# Mutating a minibinder against a DUF4362 protein

A glutamate sits on a loop of the target, a DUF4362 domain-containing protein from Bacillaceae, and several side chains of a 68-residue minibinder gather around it. All structures and binding effects here come from a computer model, not from measurement.

Target sequence: MIKIKKTSKLLGTVDMHGDIENIDRFKKFINNFDKGQKDSIRVIRYTTEGDPVLRDLEYDGEAIISTFDTRRDKYGKGSINTATCESIEEVETAERTDYLLDDCENIADHTILVIWK

Starting binder: MKPIKVKIIFKEVFGKPGAVIRVYNPEDDEEAYEILKRVAKKYFGKDVPRKIQTNYYLPSYAVFVPLN

Modelled complex:
């Protein structure tokens, strides 16, 4: 009896004011980036007013292409910003870890996700 | 140097009516949290979650406080 293990790309990571769903998918993306392995993920963060902001990250083994989509944010100006970045920086404090896009061209916002301890 | 400003709006967030309290131009996250905490307690008698939000339209910090 042979069961084929399917690798599925589940829904992206969703950040609802610090309550994060599917955080293991984000950790997998970071691990793949650290290993130089291709991956892509959608990170959805809700504004304080409850509007979703979407970030798609595509790592091709050399660079990260970030597409930052704020068109659903009713408070701010809606836009799409595409940036090419070389790295991800983790900035850890006692209370949280910030994941930041780094070494970027044409970036509007560096923050991918904040994980509170 | 820009002065600190506080803005409050009332709205439903994640199906809960409440207030969004936003602080502009704080010195750092710690000052922002202390201001948010003080405002929420003074005006609404509510505690503030430690997970305050930064926004891509910086420089501001905000929190949603559910109200009944």
């Amino acid at each position: 009896m042979i069961k084929i293990k399917k690798t599925s790309k589940l829904l992206g990571t969703v950040d609802m004011h610090g309550d994060i769903e599917n955080i293991d998918r984000f950790k997998k993306f970071i691990n793949n980036f650290d290993k130089g392995q291709k991956d892509s993920i959608r990170v959805i963060r809700y504004t304080t007013e409850g509007d979703p902001v979407l970030r798609d990250l595509e790592y091709d083994g050399e660079a990260i292409i970030s597409t930052f989509d704020t068109r659903r944010d009713k408070y701010g100006k809606g836009s799409i910003n595409t940036a090419t970045c070389e790295s991800i920086e983790e900035v850890e404090t006692a209370e949280r870890t910030d994941y930041l896009l780094d070494d970027c061209e044409n970036i509007a916002d560096h923050t991918i996700l904040v994980i509170w301890k | 140097m820009k002065p600190i400003k506080v803005k409050i709006i009332f709205k439903e967030v994640f199906g809960k009516p409440g207030a969004v309290i936003r602080v502009y131009n704080p010195e750092d996250d710690e000052e922002a949290y202390e201001i948010l905490k003080r405002v929420a307690k003074k005006y609404f008698g509510k505690d503030v979650p430690r997970k305050i939000q930064t926004n891509y339209y910086l420089p501001s910090y905000a929190v949603f406080v559910p109200l009944n």

That glutamate is target E49. Each mutant is made from, and compared with, the current lead, initially the starting binder. Mutations always refer to the binder.

## R22E and Y57H

Problem: What do R22E, in strand 2, and Y57H, in a loop, do together?

Solution: They are predicted to impair binding severely. R22 forms a salt bridge with target E49, and Y57 rests against target Y75; the mutant has no reliable pose. Glutamate may repel E49, but the mutations are not tested separately.

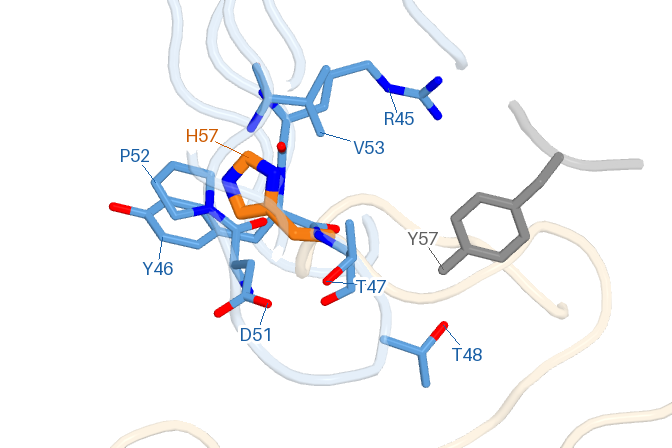
Y57H overlaid on the lead's pose near target Y46, T47 and T48, with the old side chain gray, the new orange and target residues blue. Each close-up shows one of several predicted models, with close polar atoms joined by dashes; a bond that most other predictions lack is treated as absent in the text.

## K51N and N55Q

Problem: How does the loop pair K51N and N55Q fare?

Solution: The result is a predicted loss. K51 contacts target G18 and W116 and pairs with D19, whereas the shorter, neutral asparagine reaches only target H17. Q55 merely grazes the target. New hydrogen bonds from binder K11 and Y57 apparently fail to compensate.

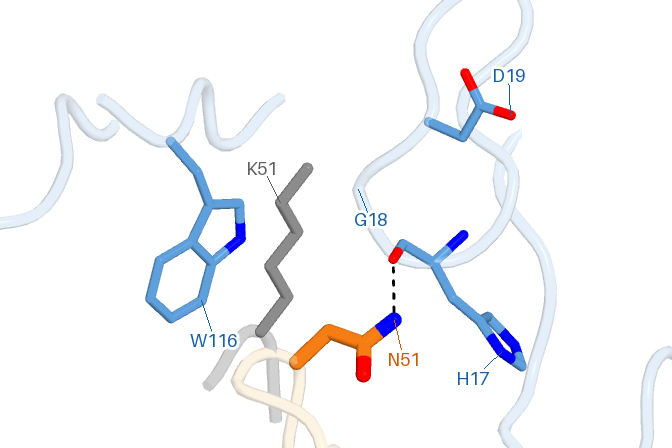
K51N with target H17, G18, D19 and W116.

## F14K and K51S

Problem: What follows from F14K and K51S, both in loops?

Solution: A large predicted loss follows, with no dependable pose. The F14 ring lies against target M16, H17 and Y46, a patch that may suit lysine poorly. Serine cannot keep K51's salt bridge to target D19. Either change could be responsible.

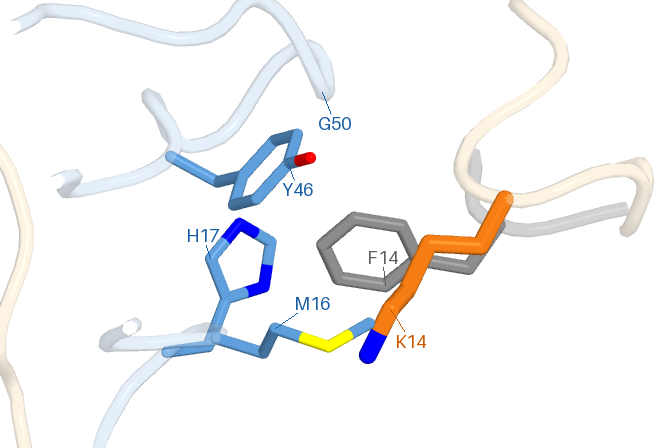
F14K overlaid on the lead's pose near target M16, H17 and Y46.

## M1G and L58I

Problem: What is the effect of M1G, at the N-terminus, with L58I, in a loop?

Solution: The pair is predicted to improve binding and becomes the current lead. Neither position steadily touches the target, before or after. Binder K11 gains a hydrogen bond to the target E49 backbone, and Q53 one to target T48, but the contacts do not reveal how the mutations bring this about.

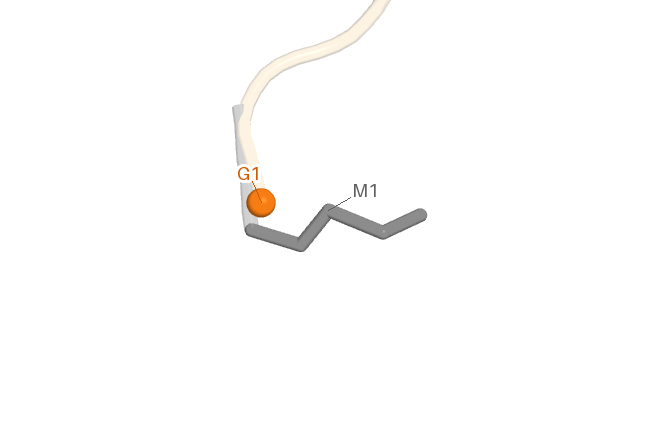
M1G, with no target residue close enough to draw.

## D29E

Problem: How does D29E, in the helix, affect binding?

Solution: It is predicted to impair binding sharply. D29 forms a salt bridge with target R96 in the starting design, and the mutant finds no convincing pose. The charge is unchanged, so the extra methylene may misplace the carboxylate or disturb the helix.

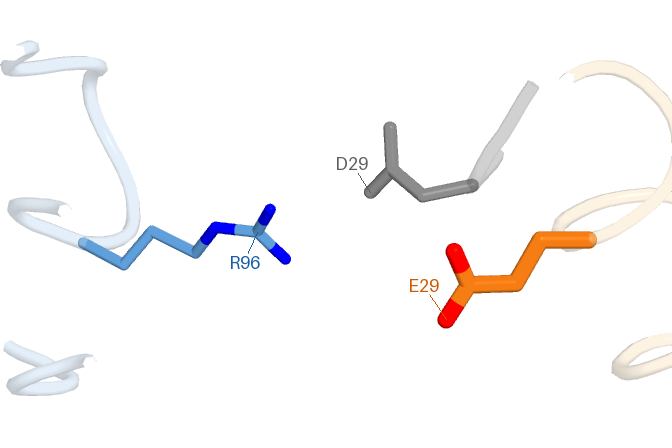
D29E overlaid on the lead's pose near target R96.

## R50K

Problem: What happens with the loop mutation R50K?

Solution: The predicted loss is large. R50 lies on target W116 and forms a salt bridge with E95, despite target R96 nearby. Lysine keeps only the W116 contact, and the recently gained K11 and Q53 hydrogen bonds disappear. Arginine's longer reach and broad guanidinium group probably matter.

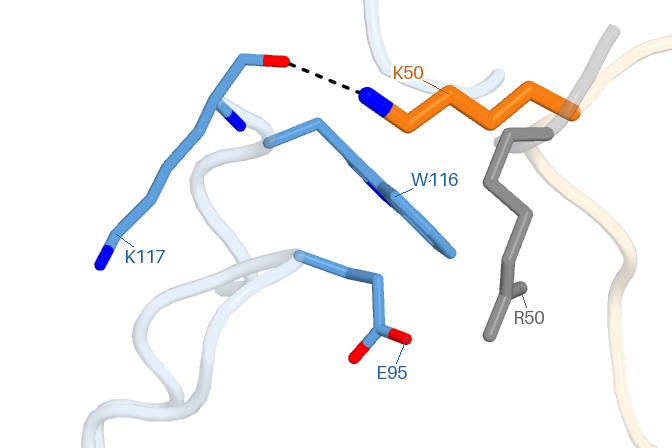
R50K with target E95, W116 and K117.

## Y57E

Problem: How does Y57E, in a loop, compare with the current lead?

Solution: It brings a predicted gain and is carried forward. Tyrosine touches target Y75 and G76 and hydrogen-bonds to the Y75 backbone. Glutamate instead lies against target K77 and bonds to its backbone. The lysine's positive charge may help, although no salt bridge is seen.

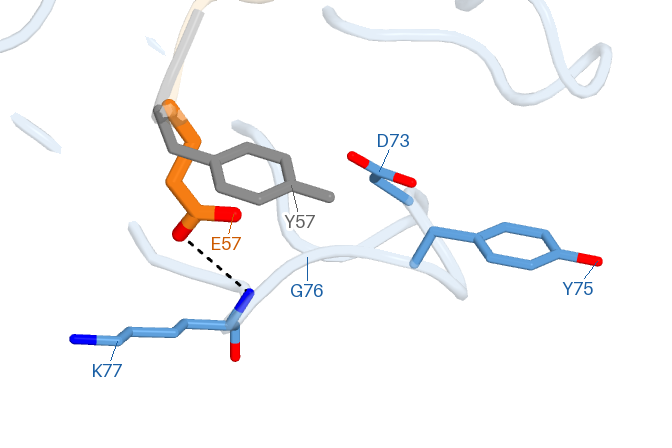
Y57E with target D73, Y75, G76 and K77.

## Y56H and E57K

Problem: What do the loop neighbors Y56H and E57K do?

Solution: Predicted binding falls steeply, and no pose is trustworthy. Y56 nestles among target V53, F68, T70, D73 and D109 and hydrogen-bonds to D73. Histidine may fill that space poorly, while K57 would put a positive charge beside target K77.

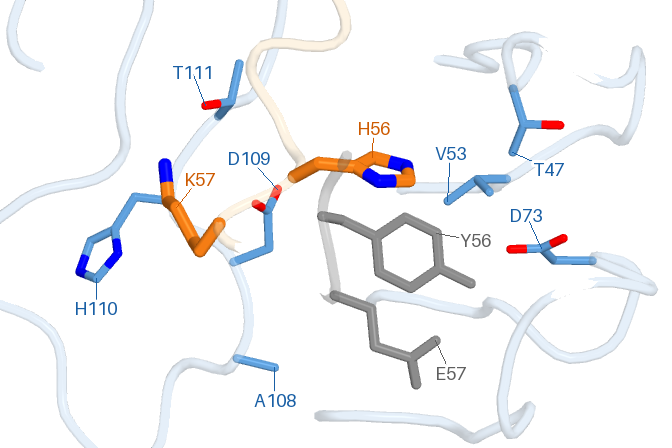
Y56H and E57K overlaid on the lead's pose near target V53, D73 and D109.

## R22K and Q53K

Problem: What comes of R22K, in strand 2, with Q53K, in a loop?

Solution: A large predicted loss results. In the current lead, R22 pairs with target E49 and Q53 touches target H17; the mutant's placement is uncertain. Keeping a positive charge at position 22 does not suffice here, though Q53K could be the cause.

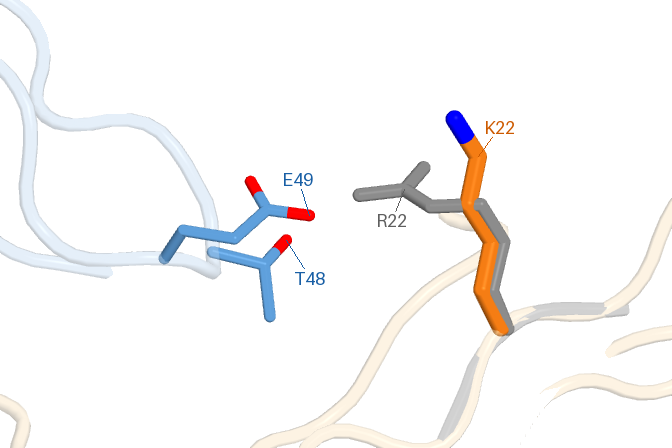
R22K overlaid on the lead's pose near target T48 and E49.

## I9V and A62P

Problem: How do I9V, in strand 1, and A62P, in strand 3, fare?

Solution: They are predicted to impair binding greatly, leaving no reliable pose. I9 touches target Y75, and A62 touches target T48. Valine shortens the reach, while proline lacks a backbone NH and may disrupt the strand.

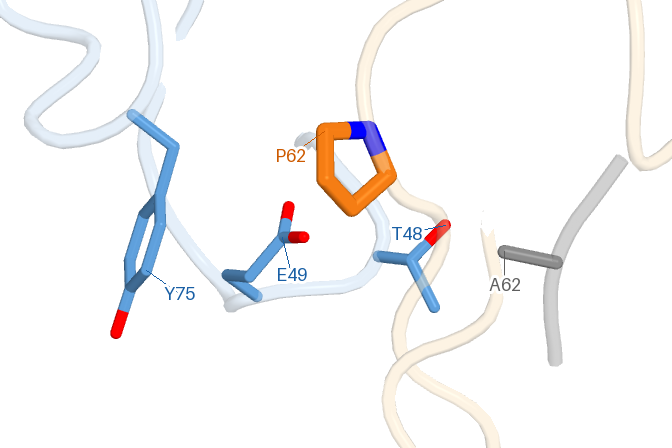
A62P overlaid on the lead's pose near target T48, E49 and Y75.

## I52R and Q53L

Problem: What is the effect of I52R and Q53L, adjacent in a loop?

Solution: The mutant shows a large predicted loss. I52 only brushes target W116, whereas arginine bonds to the target H17 backbone and pairs with D19. However, L53 gives up glutamine's H17 contact, binder I9 and K11 leave target Y75, and V20 leaves target E49. The new salt bridge seems not to repay these losses.

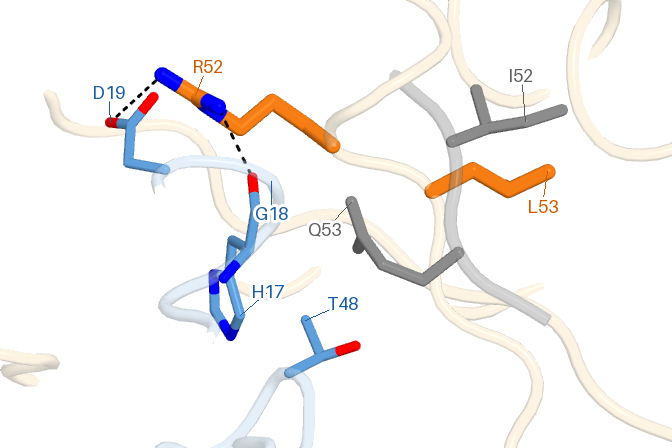
I52R and Q53L with target H17, G18, D19 and T48.

## R50L and E57D

Problem: What happens when the loop mutations R50L and E57D are combined?

Solution: Binding is predicted to be far weaker, with no settled pose. Leucine cannot reproduce R50's salt bridge to target E95, and aspartate may be too short to follow E57 to target K77. The first explanation fits R50K, but neither is isolated here.

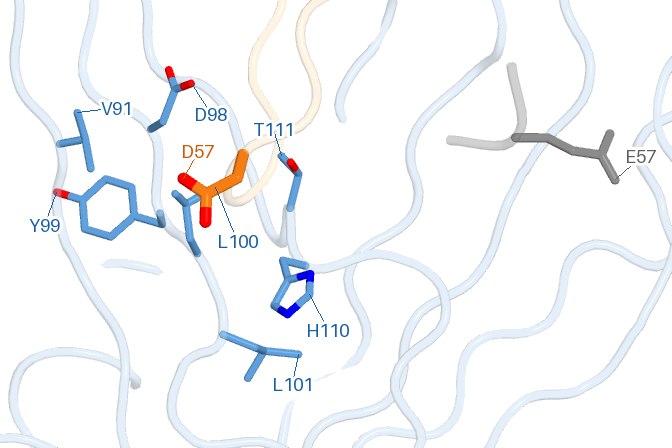
E57D overlaid on the lead's pose near target D98, Y99, H110 and T111.

## F14N and I52E

Problem: How does the binder respond to F14N and I52E, both in loops?

Solution: It suffers a large predicted loss and cannot be placed with confidence. Asparagine removes the ring that meets target M16, H17 and Y46. I52 has little contact to lose, but glutamate there might repel target D19.

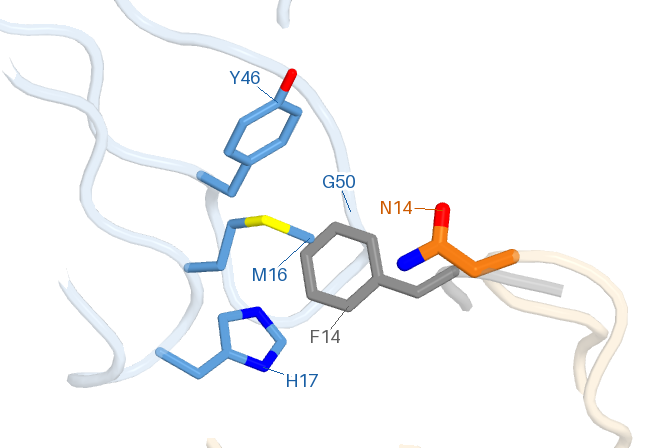
F14N overlaid on the lead's pose near target M16, H17 and Y46.

## F14E

Problem: What does F14E do alone?

Solution: It is predicted to impair binding severely, again without a credible pose. This isolates position 14. Together with the lysine and asparagine mutants, it suggests that target M16, H17 and Y46 prefer a large nonpolar face to a polar or charged group.

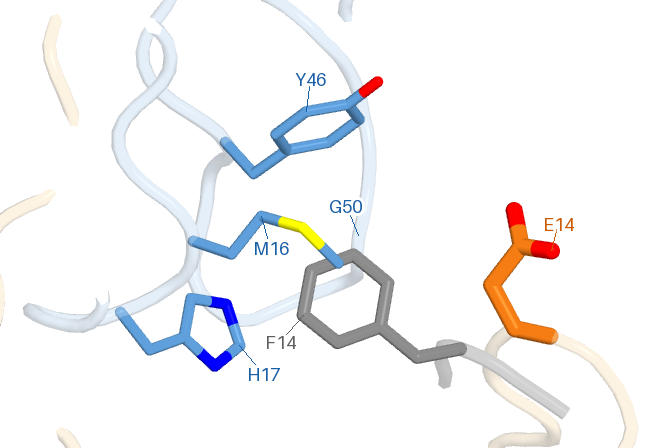
F14E overlaid on the lead's pose near target M16, H17 and Y46.

## K11N

Problem: How does K11N, in strand 1, fare?

Solution: The outcome is a large predicted loss. Lysine lies along target E49 and Y75. Asparagine hydrogen-bonds to the E49 backbone but gives up that packing, and the binder shifts position. Lysine's long chain, and perhaps its charge, seem to help seat the binder.

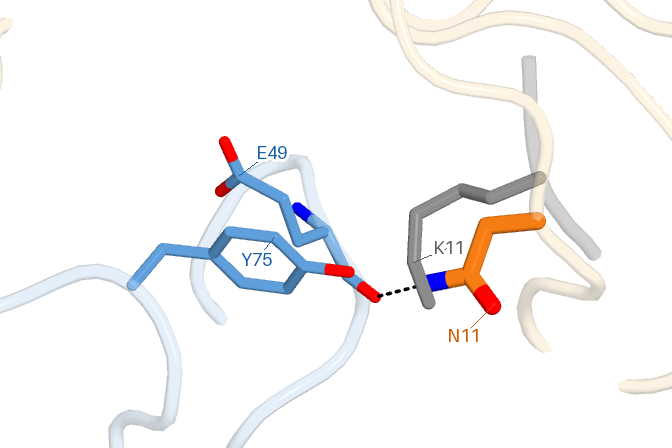
K11N with target E49 and Y75.

## I9F and R22I

Problem: What follows from I9F, in strand 1, and R22I, in strand 2?

Solution: A steep predicted loss follows, and the pose is undetermined. Phenylalanine may crowd the spot where I9 meets target Y75, and isoleucine cannot replace R22's salt bridge to target E49. Every R22 replacement so far fares badly, but always alongside another mutation.

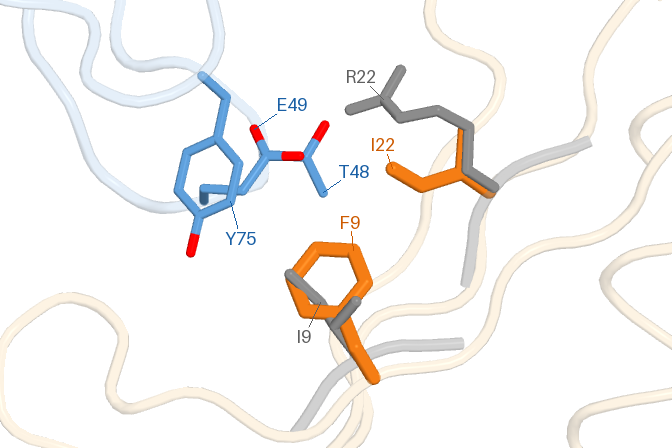
I9F and R22I overlaid on the lead's pose near target T48, E49 and Y75.

## V20Q

Problem: What is the effect of V20Q, in strand 2?

Solution: It is predicted to impair binding greatly, and no dependable pose emerges. Valine fits against target T48 and E49. Glutamine is longer, more polar and less suited to a strand, so it may spoil that close fit.

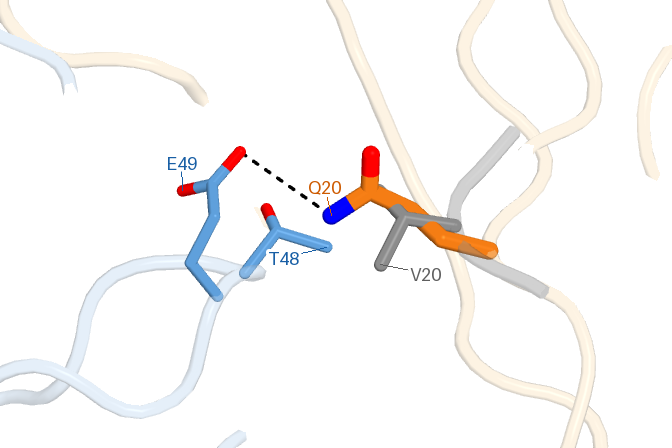
V20Q overlaid on the lead's pose near target T48 and E49.

## Y56H and F64M

Problem: How does Y56H fare when joined by F64M, in strand 3?

Solution: The predicted loss is large, with no reliable pose. F64 only skims target H17 and T48, whereas Y56 is well surrounded and bonded to target D73. Two losses involving Y56H point toward the tyrosine, although F64 could support the binder's fold.

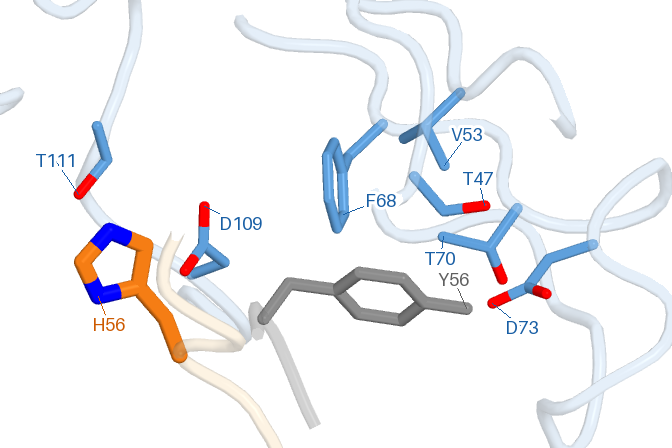
Y56H overlaid on the lead's pose near target V53, F68, T70, D73 and D109.

## R38E and T54R

Problem: What do R38E, in the helix, and T54R, in a loop, do together?

Solution: They are predicted to improve binding, giving a new lead. Position 38 has no steady target contact either way. Threonine 54 has none either, but arginine forms a salt bridge with target D109 and a hydrogen bond to T111. Binder D29 also regains its pairing with target R96. R54 is the likelier contributor, though it is not tested alone.

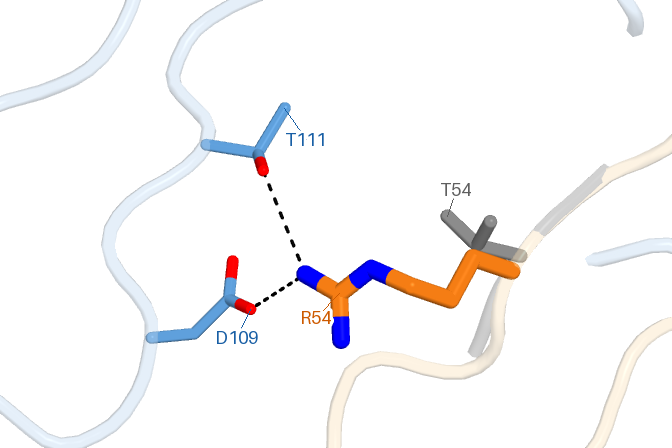
T54R with target D109 and T111.

## What the target wants from a binder

The best design carries M1G, R38E, T54R, Y57E and L58I. It has a confidently modelled interface and is predicted to bind far better than the start.

Final binder: GKPIKVKIIFKEVFGKPGAVIRVYNPEDDEEAYEILKEVAKKYFGKDVPRKIQRNYEIPSYAVFVPLN

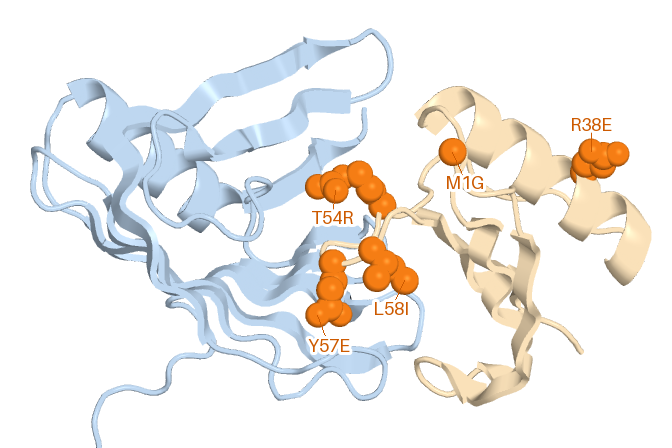
The final complex, with the target pale blue, the binder pale orange and side chains that differ from the start as orange spheres.

Around target T48, E49 and Y75, the predictions favor compact V20 and long, positive K11, with more tentative support for I9, R22 and A62. They favor aromatic F14 against target M16, H17 and Y46, and probably Y56 beside target F68 and D73.

Charged partners complete the interface: D29 for target R96, R50 for target E95, E57 near target K77 and, on evidence from paired mutations, K51 for target D19 and R54 for target D109. Binder Q53 adds hydrogen bonds to target Y46 and T48.

The predictions argue against polar replacements for F14 or V20, shortening K11, and buying a new contact at the cost of existing packing. They also warn against treating like charges as interchangeable, since D29E and R50K each bring a large predicted loss.